# Antibody Fv design against a Brucellaceae DUF982 domain-containing protein

The target is a DUF982 domain-containing protein from Brucellaceae: MPFRGNKYQGTYAPEDLRVLQVAYNRCCAVLDRCPTTHEDKEILARAIIRTYVSGAHDPDKIAEIVAKLELARV

Starting Fv, with heavy chain (HC) and light chain (LC) each numbered sequentially: VH: EVQLQQSGPELVKPGASVKISCKTSGYTNTIYLMYWVKQSLGKSLEWIGGNFPDFDLTTYKQFFKGKATLTVDKSSSTAYMELRSLTSEDSAVYYCARLEFGDYENSDFWGQGTSVTVSS VL: DIVMTQSQKFMSTSVGDRVSVTCKSSQNVLNFVAWYQQKPGQSPKALIYSASNRQSGVPDHFTGSGSGTDFTLTISNVQSADLAEYFCQQDLSAPWTFGGGTKLEIK

Computed backbone of the complex, before any changes:
């Protein structure tokens, strides 16, 4: 769970981390992936952050975008 | 090879507007982000904002809201930045940059820059 | 906004030397740091992403390191073509912010 714990504290408020974590969980569900996979966790977390910085703050929208990015990669 | 070609230099009076273009060639059908950077003489680089065209997302640094308008014409692969109500503080070189998403690796390409000079 | 600080504005070195350009963030940015090279009269060119990964086509004498708040771009075996200004940048949160730059002069 990449957005749980203190890794991103100081930059993202708890409410923002909740949005990011929900987006991560929904992205994993869309991709039919285990959310605890270490390698996918870092790749997806970075894509979620990039998408958030680009103006998408709704977790469903973020998950849709990031899932499309991941599927274009495969 | 991906190349970004920006429109030419602008010399304008205070209060005017300019629209800078940034055309991409040599790209593949990849998902990409366009962003813009300001570089004033003797100063660092300042991020203005960007477009994520495939998802109709646009974001701005707060200072540039109301100053800049960022758009992309996907059919021509051309990004635009319009700067309005120009003052001498807007005199700078403006760069467009394209971030392409392949295998989650960042591929970052920059235009040659567009000089904007605001003079009375 | 996250402030990126390059405390050395100017560095002078010789061909064949090893130099380290440093960058400090005002808060933890993990490994969300990129490095850019800007040669005189040219646009910035990306060198490093995610603190330590070289962009395609970047010579291997450029090495990025660090995480958290302290970052370093190391240029080993400096060459005359390395005359440029070097900028760090964080991309963890909006707005993306750049360091003030470090100008490398080669004697």
């Amino acid at each position: 769970m990449p957005f749980r714990g203190n890794k991103y504290q100081g930059t993202y408020a708890p409410e923002d981390l909740r949005v990011l974590q929900v987006a991560y969980n929904r992205c994993c569900a869309v991709l039919d992936r285990c959310p605890t996979t270490h390698e996918d966790k870092e790749i997806l977390a970075r894509a979620i952050i990039r998408t958030y910085v680009s103006g998408a703050h709704d977790p469903d929208k973020i998950a849709e975008i990031v899932a499309k990015l991941e599927l274009a990669r495969v | 090879e991906v190349q970004l070609q920006q429109s030419g230099p602008e010399l304008v009076k205070p209060g005017a507007s300019v629209k800078i273009s940034c055309k991409t060639s040599g790209y593949t059908n990849t998902i990409y982000l366009m962003y813009w950077v300001k570089q004033s003489l003797g100063k660092s680089l300042e991020w203005i904002g960007g477009n994520f065209p495939d998802f109709d997302l646009t974001t701005y640094k707060q200072f540039f809201k109301g100053k800049a308008t960022l758009t992309v014409d996907k059919s021509s692969s051309t990004a635009y930045m319009e700067l309005r109500s120009l003052t001498s503080e807007d005199s700078a070189v403006y760069y467009c940059a394209r971030l392409e998403f392949g295998d989650y690796e960042n591929s970052d390409f920059w235009g040659q820059g567009t000089s904007v000079t605001v003079s009375s | 906004d996250i402030v990126m600080t390059q405390s050395q504005k100017f560095m002078s070195t010789s061909v064949g030397d090893r130099v380290s350009v440093t960058c400090k963030s005002s808060q933890n940015v993990l490994n969300f740091v990129a490095w850019y090279q800007q040669k005189p009269g040219q646009s910035p060119k990306a060198l490093i992403y995610s603190a330590s990964n070289r962009q395609s086509g970047v010579p291997d004498h450029f090495t990025g390191s660090g995480s958290g708040t302290d970052f370093t771009l190391t240029i080993s075996n400096v060459q005359s073509a390395d005359l440029a200004e070097y900028f760090c940048q964080q991309d963890l949160s909006a707005p993306w912010t750049f360091g003030g730059g470090t100008k490398l002069e080669i004697k």

All structures and binding effects here are computed, so however reasonable they look, they are not measurements.

## Round 1: HC L33I and G102P

With HC L33I and G102P together, predicted affinity rises. In CDR-H1, Leu33 only grazes target Ser54, whereas Ile33 rests against target Arg50. In CDR-H3, Gly102 has no consistent contact, and Pro102 just reaches target Arg73.

Isoleucine branches closer to the backbone, which may suit the arginine's hydrocarbon stem, while proline may stiffen the loop in a useful shape. Either could account for the gain, and both enter the parent sequence.

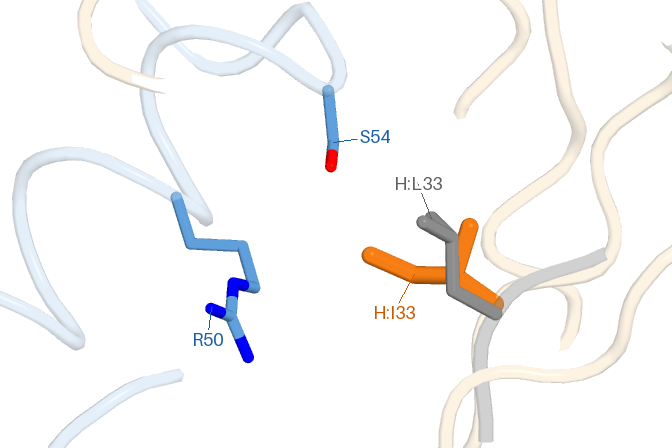
HC L33I beside target Arg50 and Ser54, with the old side chain in gray, the new one in orange and target residues in blue. These views use one predicted model apiece and draw its polar contacts as dashes; the description keeps to bonds found in a majority of the models.

## Round 2: HC T58N and LC F32L

Predicted affinity falls sharply with HC T58N and LC F32L. Position 58 in CDR-H2 stays peripheral, with Thr brushing target Ser54 and Asn brushing Ser54 and Gly55. In CDR-L1, Phe32 lies against target Tyr8, Arg46 and Ile49, but Leu32 keeps only Arg46.

LC Asn31 also loses its hydrogen bond to target Arg46, although LC Asp91 gains a salt bridge to that arginine and HC Thr59 bonds to the target Val53 backbone. Losing the broad aromatic face is the likelier cause, though it is not tested alone. Neither change is kept.

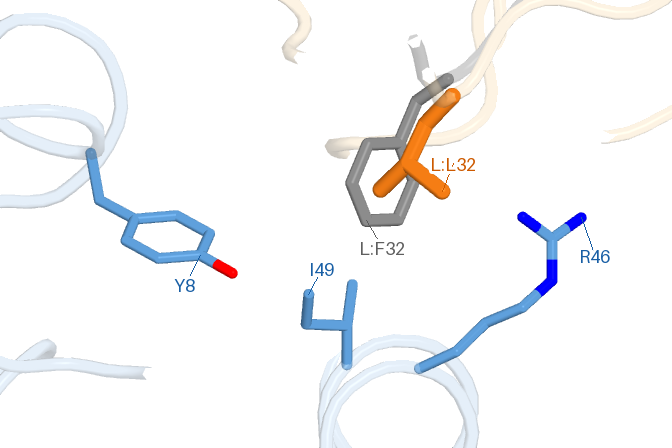
LC F32L with target Tyr8, Arg46 and Ile49.

## Round 3: HC I33D

HC I33D is predicted to be strongly deleterious. An aspartate near target Arg50 could in principle form a salt bridge, but Asp33 makes no steady contact and gives up the isoleucine's packing.

The backbones of HC Leu99 and Glu100 now bond to target Arg50, while HC Phe52 and Phe55 lose target Leu69 and Lys68, respectively. A carboxylate is costly to strip of water, and this one apparently gets little in return. Ile33 stays.

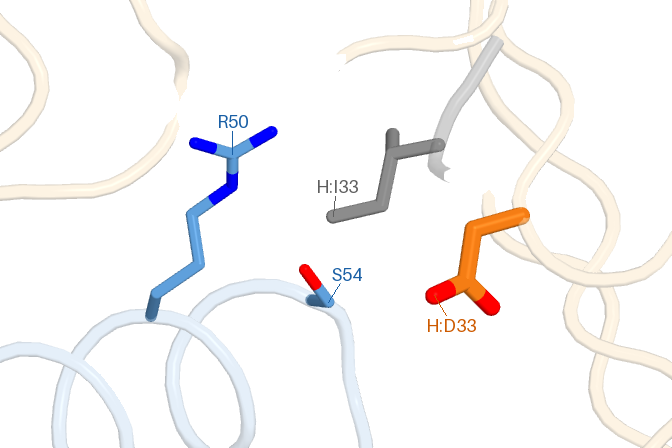
HC I33D with target Arg50 and Ser54.

## Round 4: LC W96R

LC W96R lowers predicted affinity. Trp96 in CDR-L3 sits against target Val53. Arg96 keeps that contact and adds a hydrogen bond to target Ser54, but it brings a positive charge close to target Arg50.

The heavy chain's contacts also rearrange, with Ile33 losing target Arg50 and Phe52 losing target Leu69. Repulsion between the arginines plausibly outweighs the new bond, and the parent sequence retains Trp96.

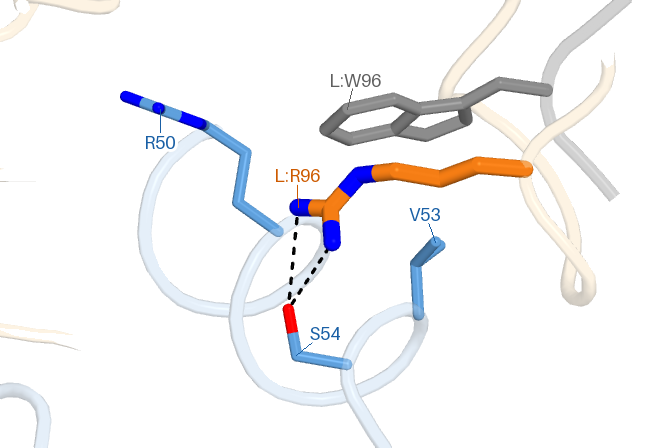
LC W96R with target Arg50, Val53 and Ser54.

## Round 5: HC L57H and P102A

Combining HC L57H with P102A causes a large fall in predicted affinity. In the parent sequence, CDR-H2 Leu57 meets target Ala56, and Pro102 lightly touches target Arg73. The variant cannot be placed reliably on the target, so its contacts are unknown.

Histidine is more polar than leucine, and alanine relaxes proline's backbone restraint. Either might hurt, and both are dropped.

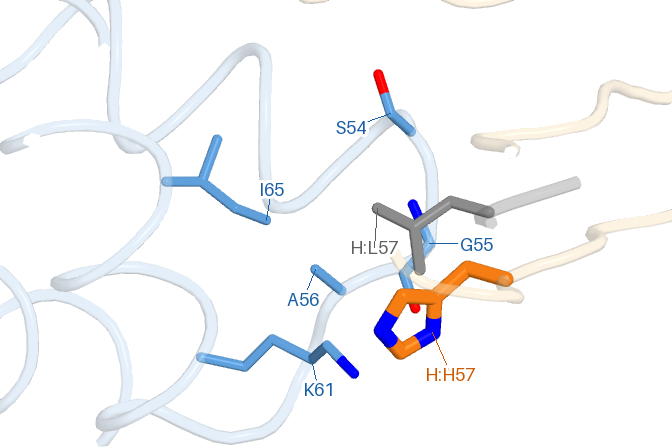
HC L57H with target Ser54, Gly55, Ala56, Lys61 and Ile65.

## Round 6: HC D54L and LC W96Y

The pair HC D54L and LC W96Y is predicted to be highly deleterious, and no dependable binding geometry emerges. Asp54 in CDR-H2 has no regular target contact to lose, though it could help shape its loop. Tyrosine at LC 96 offers a smaller, more polar ring than the tryptophan covering target Val53. The effects cannot be separated, and the parent sequence stands.

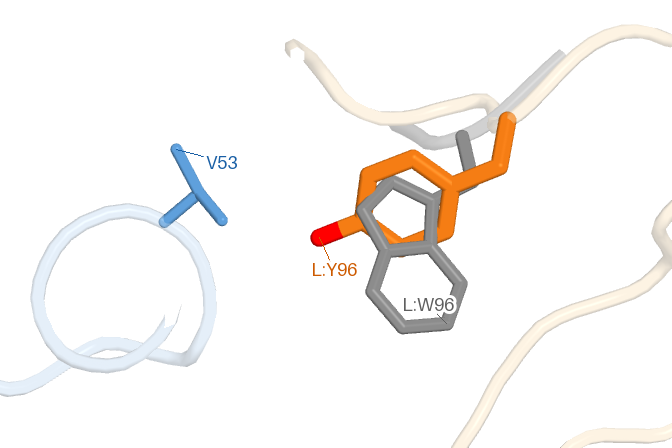
LC W96Y with target Val53.

## Round 7: LC L92Q and A94Y

Predicted affinity drops steeply with LC L92Q and A94Y, both in CDR-L3. Leu92 nestles among target Tyr8, Thr11, Tyr12 and Ile49, and its backbone hydrogen-bonds to Tyr12. Gln92 merely skims target Thr11, Tyr12 and Val53. Where Ala94 grazes target Val53, Tyr94 leans on target Ser54 and bonds to its backbone.

The binder shifts, and HC Ile33, Phe55 and Thr59 each lose a contact. A polar amide probably suits the largely hydrophobic site at 92 poorly, and the added ring at 94 may displace the Fv. Neither is carried forward.

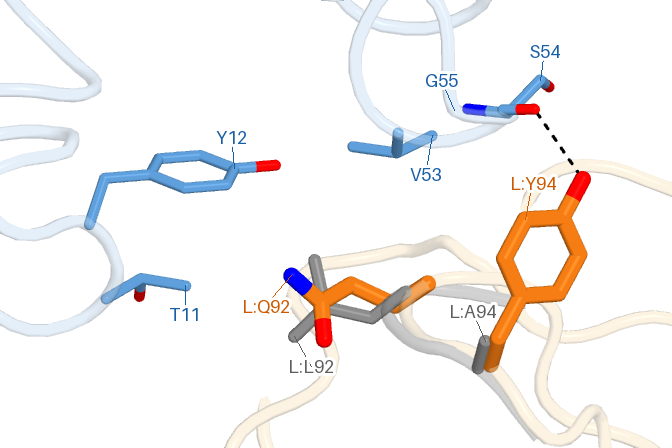
LC L92Q and A94Y with target Thr11, Tyr12, Val53, Ser54 and Gly55, the old binder laid onto the new pose.

## Round 8: HC I33L and L57F

HC I33L with L57F is predicted to be very deleterious. The first change restores the starting leucine in place of the isoleucine touching target Arg50. The second puts a rigid ring where Leu57 meets target Ala56. With no trustworthy pose, contacts cannot apportion the loss, and both changes are discarded.

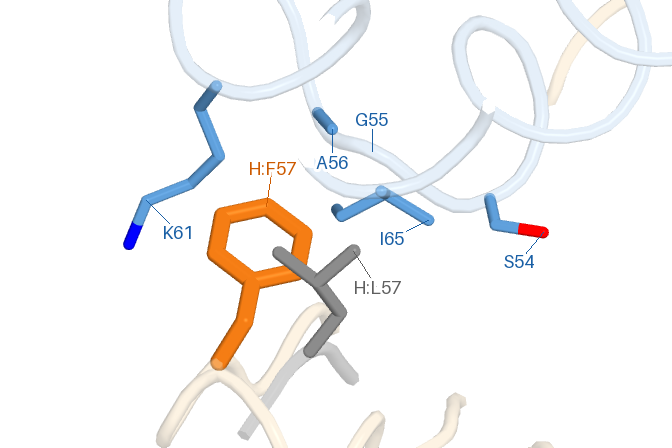
HC L57F with target Ser54, Gly55, Ala56, Lys61 and Ile65.

## Round 9: LC A94L

On its own, LC A94L sends predicted affinity far down. Ala94 makes only a glancing contact with target Val53, and the leucine variant has no credible pose. A light contact need not mean spare room. Together with the shift in the Tyr94 variant, this suggests that the position needs a small side chain. Ala94 remains.

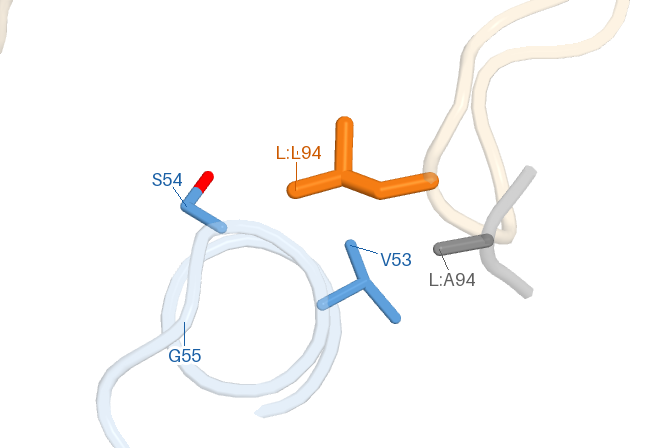
LC A94L with target Val53, Ser54 and Gly55.

## Round 10: HC I33T and L57Q

A large fall in predicted affinity follows HC I33T and L57Q. Thr33 keeps isoleucine's branching but only brushes target Ser54 instead of resting on Arg50. Gln57 contacts target Gly55 in place of Ala56.

Nearby, HC Phe52 trades target Leu69 for Ala56, and HC Phe55 trades target Lys68 for Lys61. Both changes make a nonpolar side chain polar, which may loosen this hydrophobic cluster. Their shares are unknown, and neither is retained.

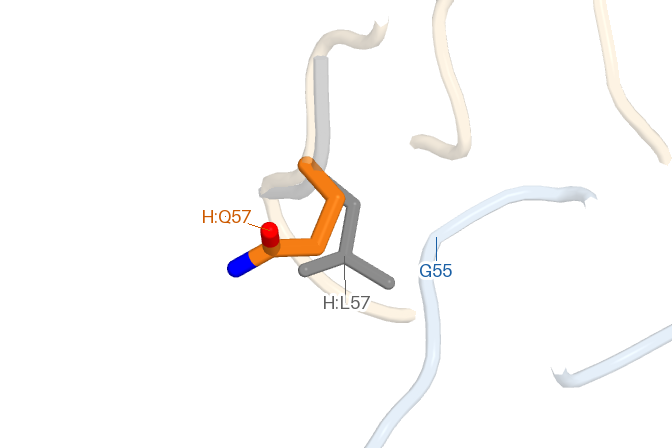
HC L57Q with target Gly55, the old binder laid onto the new pose.

## Round 11: HC N106P and LC L92F

HC N106P plus LC L92F is predicted to be severely deleterious, leaving the binding mode unresolved. Asn106 has no stable target contact in this parent sequence, but proline removes a backbone NH and could distort CDR-H3. Phe92 remains hydrophobic, yet may be too bulky for the leucine's niche among target Tyr8, Thr11, Tyr12 and Ile49. Both explanations are tentative, and the parent sequence is unchanged.

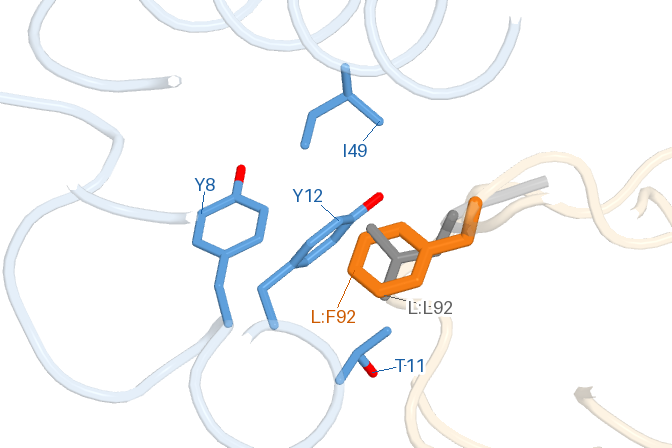
LC L92F with target Tyr8, Thr11, Tyr12 and Ile49.

## Round 12: HC L57F

With HC L57F alone, predicted affinity falls steeply. Phe57 extends beyond the leucine's partner, target Ala56, to Gly55 and Lys61, but HC Phe52 loses target Leu69. The ring may gain its wider reach by disturbing a neighbour's fit. This change could therefore explain round 8 without any contribution from I33L. Leu57 is kept.

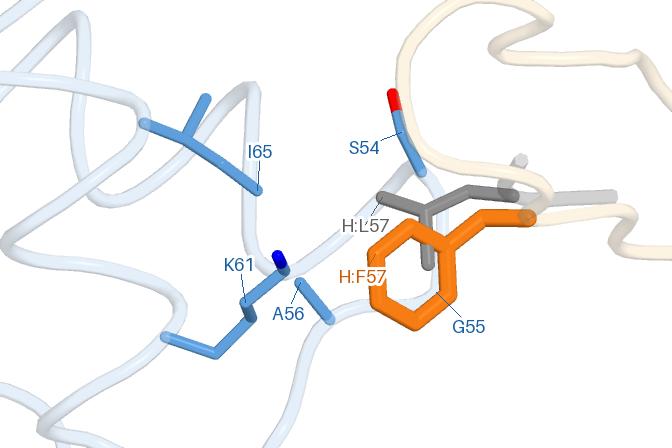
HC L57F with target Ser54, Gly55, Ala56, Lys61 and Ile65.

## Round 13: LC N28G and F32Y

LC N28G and F32Y, both in CDR-L1, are together predicted to be beneficial. Residue 28 hydrogen-bonds to target Thr11 through its backbone, so glycine preserves the interaction. Tyr32 retains the phenylalanine's packing with target Tyr8, Arg46 and Ile49 and adds a hydrogen bond to Tyr8.

Adding a hydroxyl while keeping the ring is an attractive explanation, though glycine may also let the loop settle more comfortably. Both join the parent sequence.

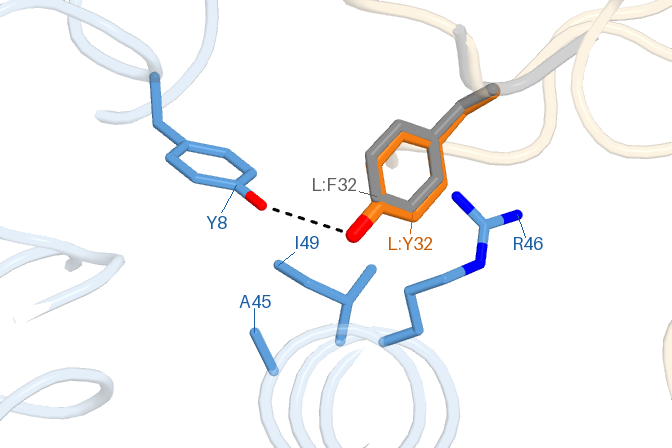
LC F32Y with target Tyr8, Ala45, Arg46 and Ile49.

## Round 14: LC L30Y

Predicted affinity rises with LC L30Y. Leu30 in CDR-L1 touches target Lys7 and Tyr8. Tyr30 gives up Tyr8, but both lies along Lys7 and hydrogen-bonds to it. Tyrosine can offer a ring to lysine's hydrocarbon stem and a hydroxyl to nearby polar groups, which probably suits this loop better than a purely nonpolar side chain. The change is carried forward.

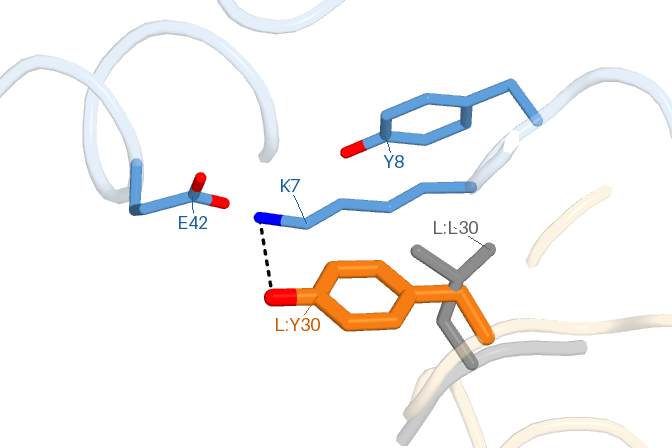
LC L30Y with target Lys7, Tyr8 and Glu42.

## Round 15: HC L99W and P102D

Together, HC L99W and P102D in CDR-H3 lower predicted affinity greatly. Trp99 contacts target Arg50 just as leucine does, with no new partner for its extra bulk. Pro102 by now sits against target Arg73, whereas Asp102 hardly reaches it and forms no salt bridge.

On the light chain, Ile2 loses target Thr11, and the hydrogen bonds from Gln27 to target Gly10 and from Tyr32 to target Tyr8 disappear. Either change might be unsettling the wider fit, and neither is adopted.

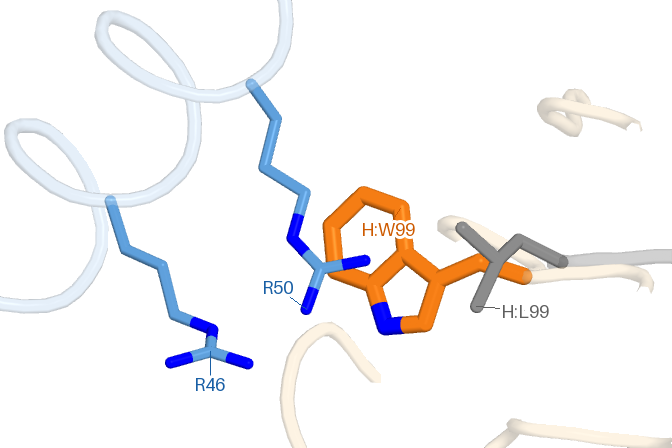
HC L99W with target Arg46 and Arg50.

## Round 16: HC P102V

HC P102V alone is predicted to be strongly deleterious. Valine is nonpolar and similar in size to proline, yet it makes no lasting contact with target Arg73 or any other target residue. Considering the Ala102 and Asp102 variants too, proline's ring and backbone restraint seem to matter more than hydrophobicity. Pro102 stays.

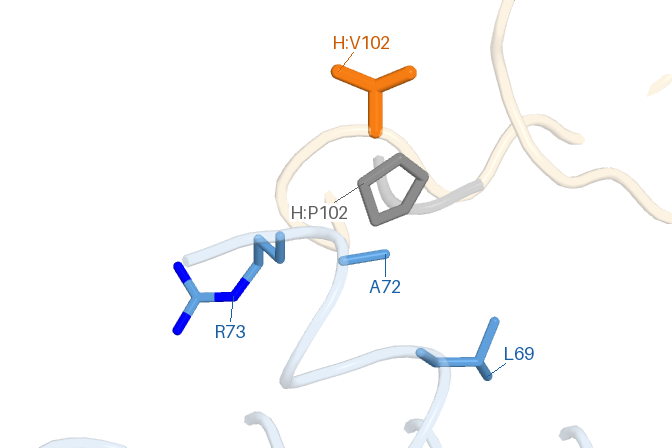
HC P102V with target Leu69, Ala72 and Arg73.

## Round 17: HC L57N

Predicted affinity plunges with HC L57N. Leu57 lies against target Ser54 and Ala56 in the current parent sequence, while the asparagine variant yields no reliable complex. Asparagine resembles leucine in shape but is polar. Since phenylalanine also fares poorly, the site appears to need both nonpolar character and moderate size. The leucine is retained.

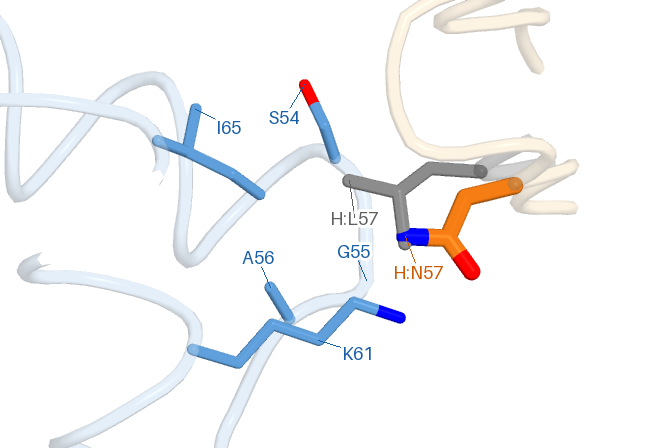
HC L57N with target Ser54, Gly55, Ala56, Lys61 and Ile65, the variant laid onto the earlier design's pose.

## Round 18: LC Y30L and Y32F

LC Y30L and Y32F restore the starting residues, and predicted affinity falls. Leu30 touches target Lys7 and Tyr8 but cannot make the tyrosine's hydrogen bond to Lys7. Phe32 keeps target Arg46 and Ile49 while losing both the packing and the bond with Tyr8. LC Ile2 also loses target Thr11.

This supports the tyrosines as a pair, without isolating the contribution of Tyr32. Both remain in the parent sequence.

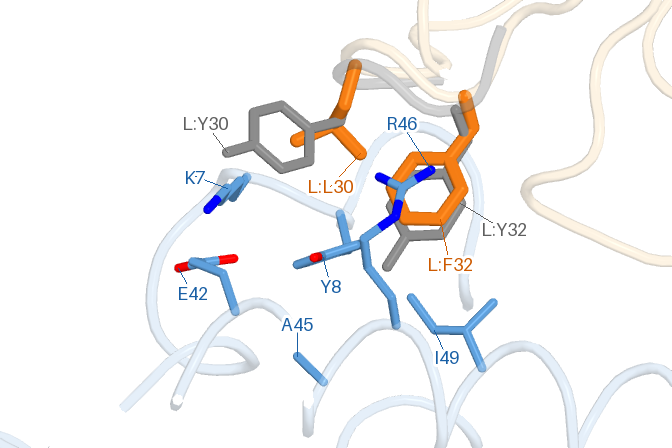
LC Y30L and Y32F with target Lys7, Tyr8, Glu42, Ala45, Arg46 and Ile49.

## The best design and what the target favors

The best design comes from round 14 and carries HC L33I and G102P with LC N28G, L30Y and F32Y. Its predicted affinity is far above that of the starting Fv, and its interface is modelled with confidence.

Final sequence: VH: EVQLQQSGPELVKPGASVKISCKTSGYTNTIYIMYWVKQSLGKSLEWIGGNFPDFDLTTYKQFFKGKATLTVDKSSSTAYMELRSLTSEDSAVYYCARLEFPDYENSDFWGQGTSVTVSS VL: DIVMTQSQKFMSTSVGDRVSVTCKSSQGVYNYVAWYQQKPGQSPKALIYSASNRQSGVPDHFTGSGSGTDFTLTISNVQSADLAEYFCQQDLSAPWTFGGGTKLEIK

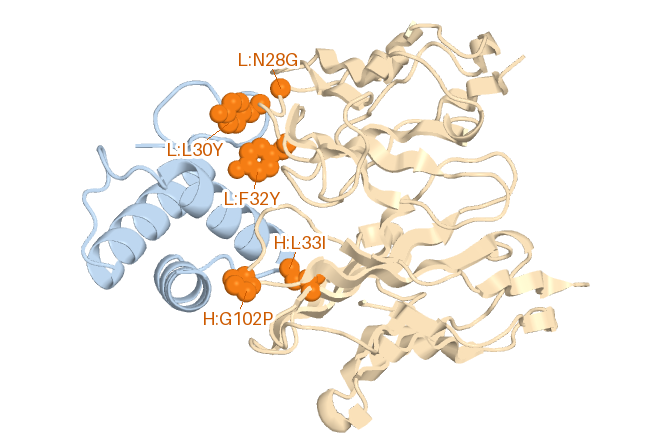
The whole final complex, with the target in pale blue, the binder in pale orange and side chains that differ from the start as orange spheres.

The predictions favor a mix of packing and polar contacts around the target's helical arginines. Target Arg50 is flanked by nonpolar HC Ile33, Leu99 and Phe101, with a salt bridge from LC Asp91 and a hydrogen bond from HC Asn106. Target Arg46 bonds to LC Asn31 and Ser50, while target Arg73 meets HC Pro102 and Tyr104. Several of these binder residues are never varied, so their roles rest on the modelled structure.

Along the target loop from Lys7 to Tyr12, the predictions favor tyrosines at LC 30 and 32, which both pack and hydrogen-bond, and leucine at LC 92. Around target Val53 to Ala56, they favor a small LC Ala94, a broad LC Trp96 and a mid-sized, nonpolar HC Leu57. Beside these, HC Ile31, Phe52 and Phe55 cover the target surface formed by Ile65, Lys68 and Leu69.

The predictions argue against extra bulk at LC 94, polar or aromatic replacements at HC 57, positive charge near target Arg50, and giving up HC Pro102. They also disfavor trading a well-seated nonpolar residue for an aspartate merely because a target arginine is nearby. Here, new contacts tend to accompany a predicted gain only when the surrounding fit survives.